# Fitting a nanobody to a bacterial DUF2442 protein

This site on a bacterial DUF2442 domain-containing protein mixes leucines and aromatic rings with acidic side chains and exposed strand backbone. A binder must cover the nonpolar surface while finding partners for polar groups that lose their water. Structures and outcomes here are computed rather than measured, with each effect on binding judged by how a structure prediction model rates the interface.

Target: MTTLTLEIEPFASQISVTDERLIVDLADGRSLSVPLAWYPRLIYASPTERQNWQLLGDGYAIEWTDLDEHIGIEGLLAGRRSGESQQSLERWLATRSSSAS

Starting nanobody: QVQLQESGGGLVQPGGSLRLSCAASGFTFSERAMYWVRQAPEKGLEWVSTIMKSETGAYYKDSVKGRFTVSRDNAKNTLYLQMNSLKPEDAAQYYCAASARKTKRGLDYRGQGTQVTVSS

Co-folded model of the target and the binder:
């Protein structure tokens, strides 16, 4: 049996990353823009790595596989930032060898 | 070929607990983020939880946060979901999934699912 049900939670549909902002278009027509500095791995990522994202669960979350980074849309709307410690970030940066080129 | 097989579902009363398992093969499990999704009747797939390949990342839908715990055992190629304080709205077919790397809106690999039913 099929029932028409309004989807209450927004899904991401498109992602853009600039040097300063993470921009997330939602399927309901809204656009969310947050400082890129909330997610330090994206700050240090190359342009190619920034573009290598995919949507999980039909858009509830965004994954950057090259960065091992995950951003949930509920968390973005709630203002959640990366909880990664400075030491964890430094270890990750050390393993990236030539990523700054 | 990629295979994902979920198990551990069943019938529980509200407030009860279940632990789901997902056995994975056919890909390098330790190099993939893994996630749980669920589908209730008359609804689409709903994301529940993600666990990243690194120590930094377990993430939850807000409605399950504090009640569910995702974990992985990379030596056994197994993903787990511990579900506590189950509510009727948690009843669904639960699937594990791995991200597909070729599309922006990828259909992730997923198994046949395991049913969780919550009723008095």

Numbering is sequential along each chain, without an antibody scheme. All edits are in the binder, whose variable loops are CDR1, CDR2 and CDR3.

## Trial 1: tyrosine 35 to asparagine, methionine 52 to tyrosine

Tyr35 in CDR1 rests on target Leu56, and Met52 in CDR2 lies across target Asp68, Glu69 and His70. The variant ranks far worse than the start and has no reliable pose. Lost leucine cover or crowding by the rigid new ring could be responsible.

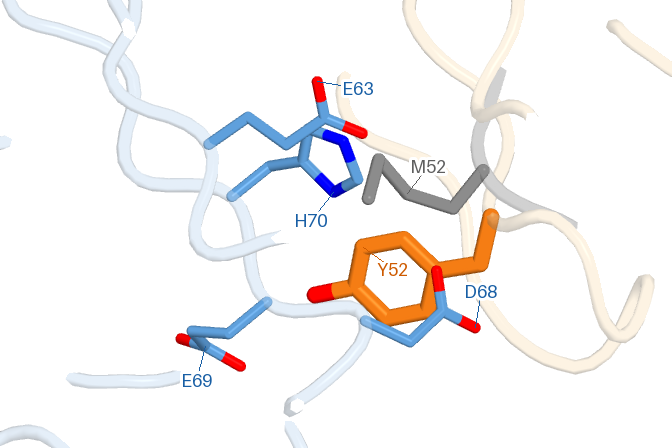
Methionine 52 to tyrosine near target Asp68 and His70, with the old side chain gray, the new orange and target residues blue. Each close-up shows one of several predicted models, with close polar atoms joined by dashes; some don't hold up in repeat predictions, and the text doesn't count them.

## Trial 2: glycine 106 to serine, aspartate 108 to alanine

In CDR3, Gly106 grazes target Leu55, while Asp108 has no lasting contact. The modelled interaction is essentially unchanged, so the start is retained. Serine only brushes target Gln54 and Leu55, and alanine finds no partner.

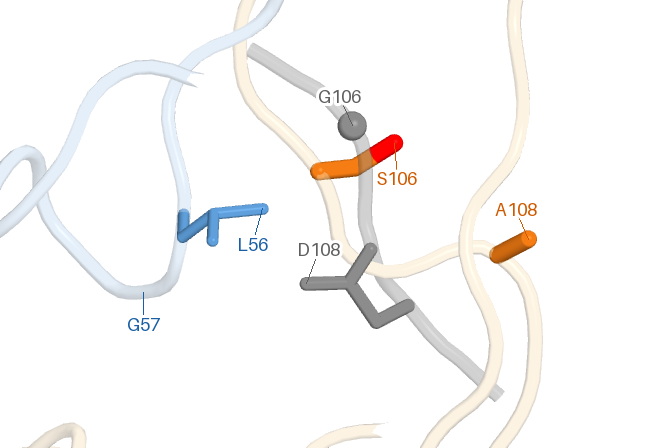
Glycine 106 to serine and aspartate 108 to alanine, with target Leu56 and Gly57.

## Trial 3: arginine 101 to threonine, glycine 106 to tryptophan

Arg101 in CDR3 touches target Thr65 and forms a salt bridge with Asp66, while Gly106 skims target Leu55. The variant ranks about level and is set aside. Tryptophan covers target Leu56 and Gly57, but threonine merely grazes Asn52. Added packing may offset the lost charge pair.

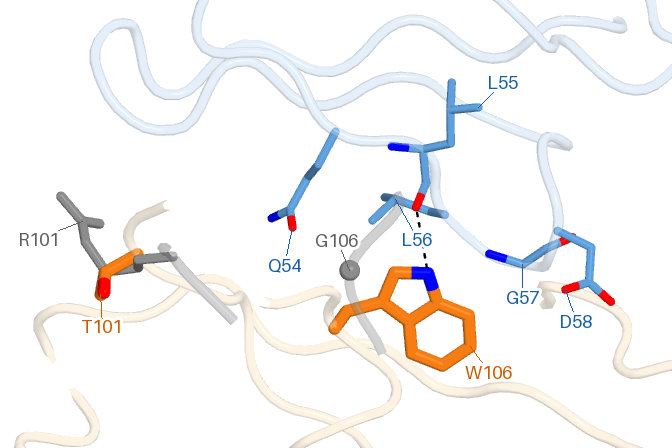
Arginine 101 to threonine and glycine 106 to tryptophan, with target Gln54 through Asp58.

## Trial 4: methionine 52 to histidine, lysine 104 to valine

Met52 spans target Asp68 through His70. Lys104 in CDR3 leans on target Trp53 and hydrogen-bonds to the backbone of Gln51, Trp53 and Leu55. By the model, this variant is far less likely to bind. Its placement is uncertain, but valine plausibly lacks lysine's reach, and histidine methionine's flexibility.

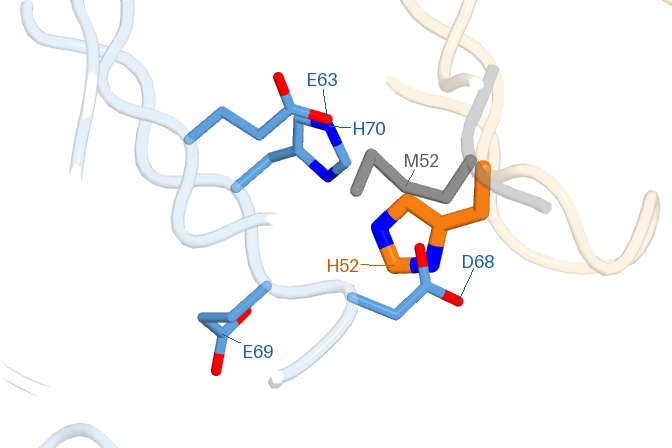
Methionine 52 to histidine near target Asp68 and His70.

## Trial 5: glutamate 55 to glycine, serine 99 to tyrosine

Glu55 in CDR2 has no regular partner, and Ser99 in CDR3 hydrogen-bonds to target Glu63. The pair is computed to be unfavorable. Without a dependable pose, a loosened CDR2 cannot be distinguished from an effect of the ring.

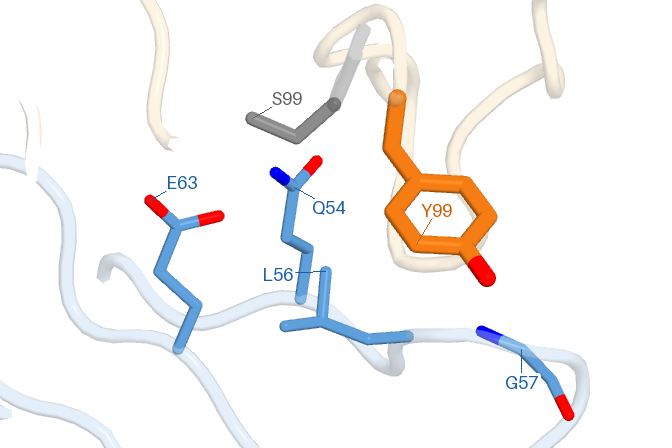
Serine 99 to tyrosine near target Leu56 and Glu63.

## Trial 6: tyrosine 35 to serine, methionine 52 to tyrosine

Tyr35 covers target Leu56, and Met52 covers target Asp68 through His70. The result is a poorer predicted binder with no settled pose. As in trial 1, shrinking one side chain while enlarging the other may spoil the fit.

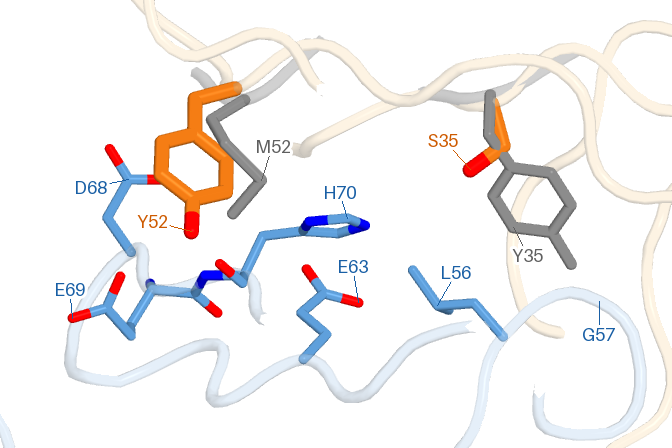
Tyrosine 35 to serine and methionine 52 to tyrosine, with target Leu56 and His70.

## Trial 7: serine 99 to tyrosine, aspartate 108 to glutamate

Ser99 bonds to target Glu63, whereas Asp108 makes no persistent contact. The modelled interaction gets stronger, and this variant replaces the start as the running best.

Tyr99 lies against target Leu56 and hydrogen-bonds to Tyr60. A ring tipped with a hydroxyl seems suited to this mixed patch, although some contacts elsewhere are lost. Glu108 remains unengaged. Trial 5 carries the same tyrosine, so the accompanying edit evidently matters.

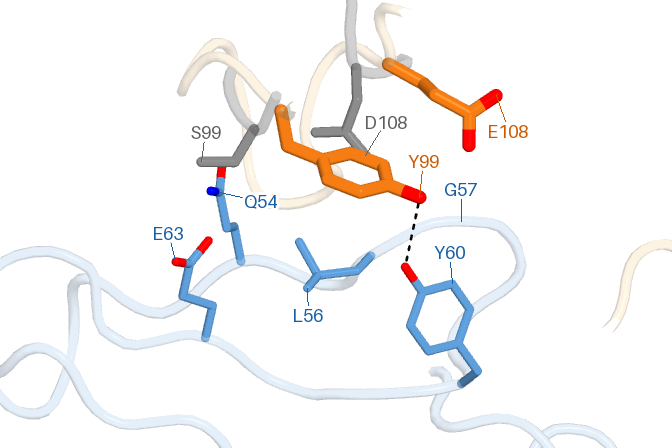
Serine 99 to tyrosine and aspartate 108 to glutamate, with target Leu56 and Tyr60.

## Trial 8: tyrosine 59 to valine, arginine 105 to leucine

Tyr59 in CDR2 meets target His70, and Arg105 in CDR3 bonds to the target backbone at Gly57 and Asp58. The variant ranks far worse than the running best and cannot be placed reliably. Leucine's side chain cannot donate those hydrogen bonds, and valine may fall short of the histidine.

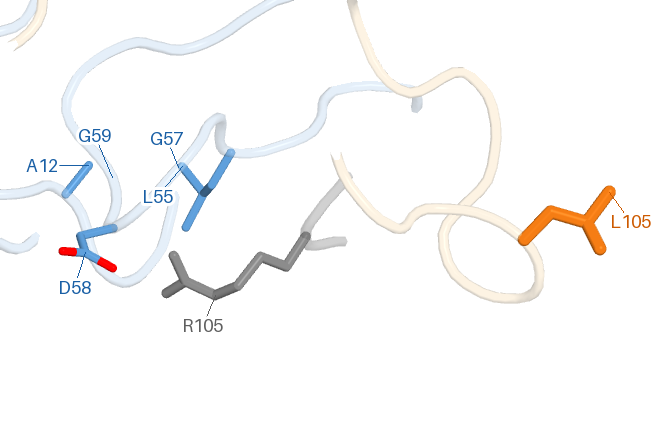
Arginine 105 to leucine near target Leu55, Gly57 and Asp58.

## Trial 9: threonine 103 to aspartate, lysine 104 to histidine

Thr103 in CDR3 brushes target Gln54. Lys104 rests on target Trp53 and bonds to the backbone of Gln51 and Leu55. This is a better predicted binder, and both edits are kept.

His104 preserves the Trp53 packing and Leu55 pairing, touches and hydrogen-bonds to target Gln51, and bonds to the Trp53 backbone. Its compact polar ring may fit more closely, though the marginally engaged Asp103 could also contribute.

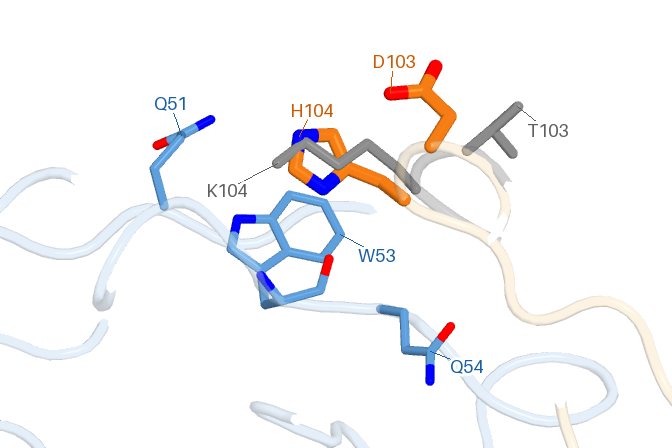
Threonine 103 to aspartate and lysine 104 to histidine, with target Gln51 and Trp53.

## Trial 10: tyrosine 35 to arginine, serine 54 to glycine

Tyr35 now contacts target Leu56 and Tyr60 and hydrogen-bonds to Glu63. Ser54 in CDR2 grazes target Asp68. The edits are computed to be strongly unfavorable, leaving no trustworthy pose. Every replacement of Tyr35 so far accompanies a loss, suggesting that its ring matters, but none is tested alone.

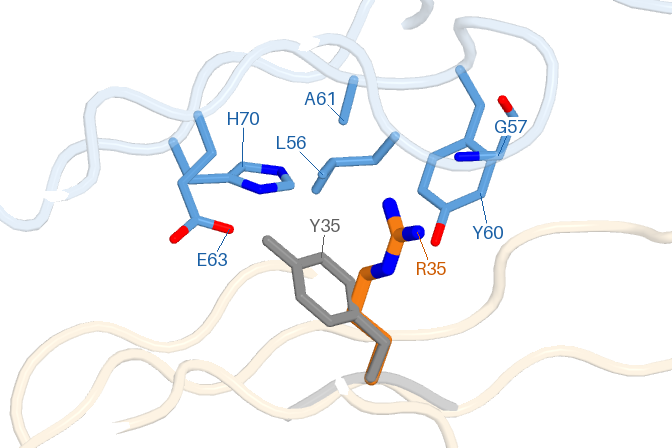
Tyrosine 35 to arginine near target Leu56, Tyr60 and Glu63.

## Trial 11: tyrosine 99 to arginine, arginine 105 to tyrosine

Tyr99 engages target Leu56 and Tyr60, while Arg105 bonds to the backbone of target Gly57. The modelled interaction gets much weaker. In a shifted pose, Arg99 forms a salt bridge with target Glu63 and bonds to Gln54 and Leu55, and Tyr105 lies on target Leu55 and Gly57. These new contacts apparently cannot replace the earlier fit.

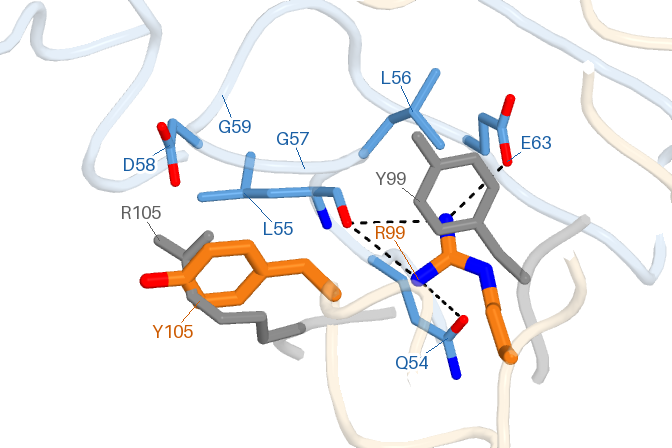
Tyrosine 99 to arginine and arginine 105 to tyrosine, with target Leu55 and Glu63.

## Trial 12: tyrosine 99 to threonine, glycine 106 to serine

Tyr99 links target Leu56 and Tyr60, and Gly106 now pairs backbone to backbone with target Leu55. The variant ranks worse. Threonine still touches Leu56 and serine bonds to the Leu55 backbone, but the Tyr60 bond disappears, probably because threonine is too short.

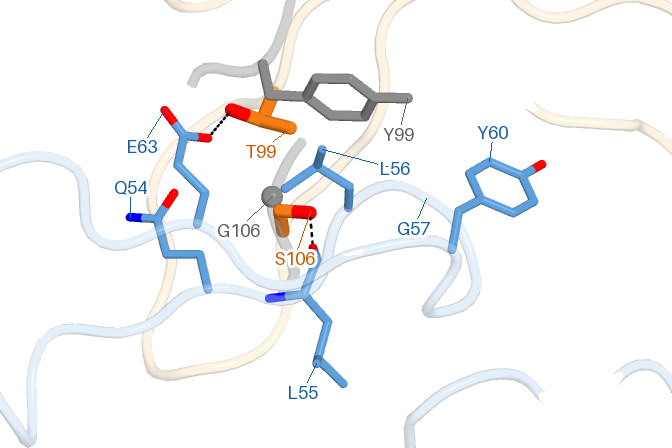
Tyrosine 99 to threonine and glycine 106 to serine, with target Leu55, Leu56 and Tyr60.

## Trial 13: tyrosine 99 to alanine, histidine 104 to lysine

Tyr99 meets target Leu56 and Tyr60, and His104 holds target Gln51, Trp53 and Leu55. Binding becomes far less likely, by the model. Alanine scarcely reaches target Gln54 and Leu56, while lysine resumes its earlier contacts. Since trial 7 tolerates that lysine, the missing tyrosine is plausibly the larger cost.

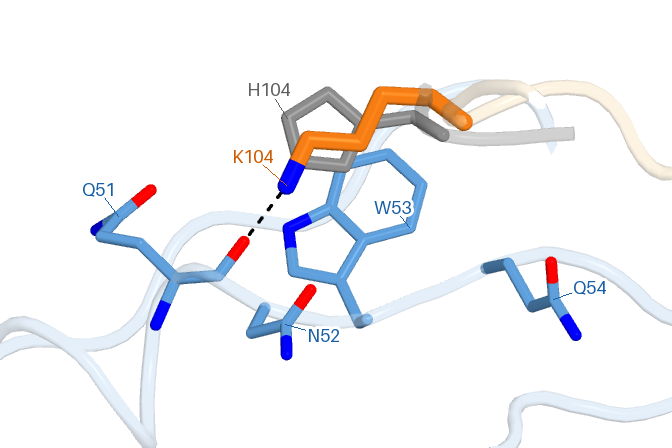
Histidine 104 to lysine near target Gln51 and Trp53.

## Trial 14: methionine 52 to arginine, aspartate 103 to isoleucine

Met52 lies over target Asp68 through His70, and Asp103 skims target Trp53 and Gln54. A much poorer predicted binder results. Arg52 forms a salt bridge with target Glu84 but approaches the positive Arg41, while Ile103 stays peripheral. The binder moves and loses several contacts with target Tyr60, suggesting that the charge pair comes at the expense of packing.

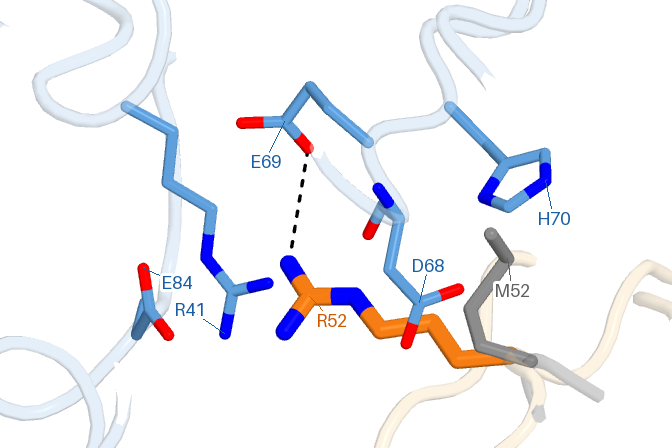
Methionine 52 to arginine near target Arg41, Asp68 and Glu84.

## Trial 15: glycine 57 to arginine, arginine 101 to lysine

Binder Gly57 in CDR2 has no stable contact. Arg101 now touches target Asn52 and Gln54, hydrogen-bonding to the former. The variant ranks better and becomes the running best.

Arg57 forms salt bridges with target Glu69 and Glu84 and bonds to the Asp68 backbone, despite lying against Arg41. Lys101 keeps its predecessor's contacts. The likely gain, though not isolated, comes from reaching the acidic patch with Met52 still in place.

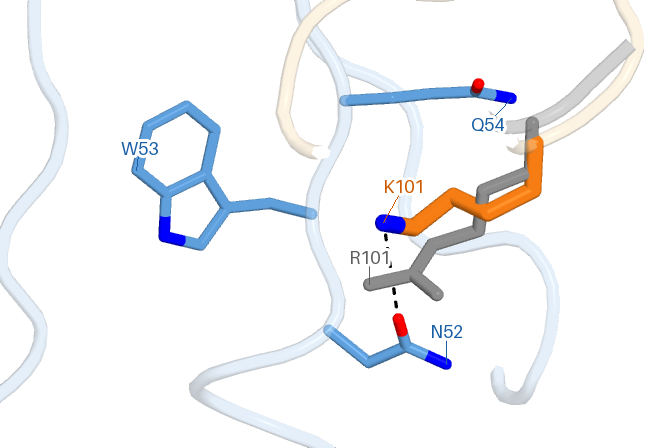
Arginine 101 to lysine near target Asn52 and Gln54.

## Trial 16: arginine 57 to asparagine, tyrosine 99 to threonine

Arg57 pairs with target Glu69 and Glu84, and Tyr99 with target Leu56 and Tyr60. The modelled interaction weakens sharply. Asn57 bonds to target Asp68 and Thr99 touches target Gln54, probably too little to replace the salt bridges and aromatic packing.

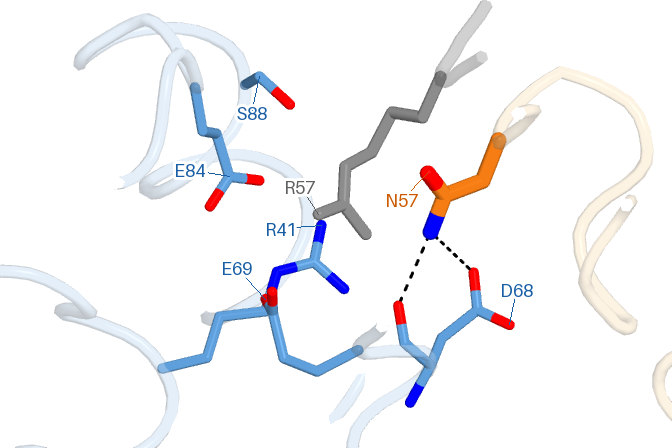
Arginine 57 to asparagine near target Asp68, Glu69 and Glu84.

## The resulting design

The overall best comes from trial 15 and ranks far better than the start. It carries Arg57, Tyr99, Lys101, Asp103, His104 and Glu108, and its interface is predicted with confidence.

Final nanobody: QVQLQESGGGLVQPGGSLRLSCAASGFTFSERAMYWVRQAPEKGLEWVSTIMKSETRAYYKDSVKGRFTVSRDNAKNTLYLQMNSLKPEDAAQYYCAAYAKKDHRGLEYRGQGTQVTVSS

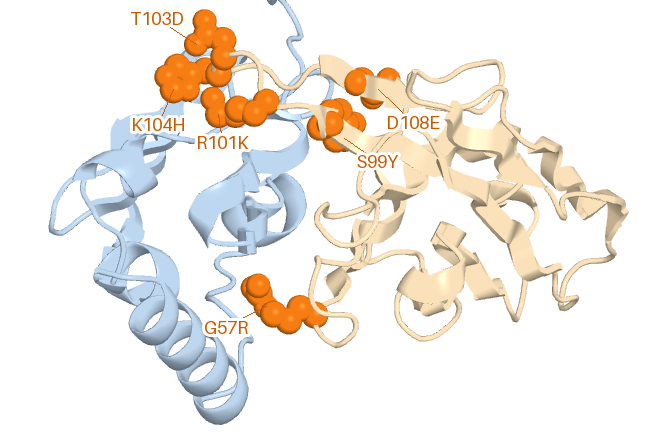
The final complex, with the target pale blue, the binder pale orange and changed side chains as orange spheres.

## What this target wants

The predictions favor aromatic cover over target Leu56, Tyr60 and His70, supplied by binder Tyr35, Trp47, Tyr59 and Tyr99, with hydroxyls at 35 and 99 to satisfy nearby polar groups. In CDR2 they favor flexible, uncharged Met52 alongside a long, positive side chain at 57 that reaches target Glu69 and Glu84. In CDR3 they favor a polar ring at 104 against target Trp53, and backbone pairing from positions 104 and 106 to target Leu55.

Variants that replace binder Tyr35, Met52 or Tyr99 are all disfavored, although each carries a second edit. In particular, the predictions argue against giving up a packing residue for a salt bridge, and favor adding charge from a previously unused position.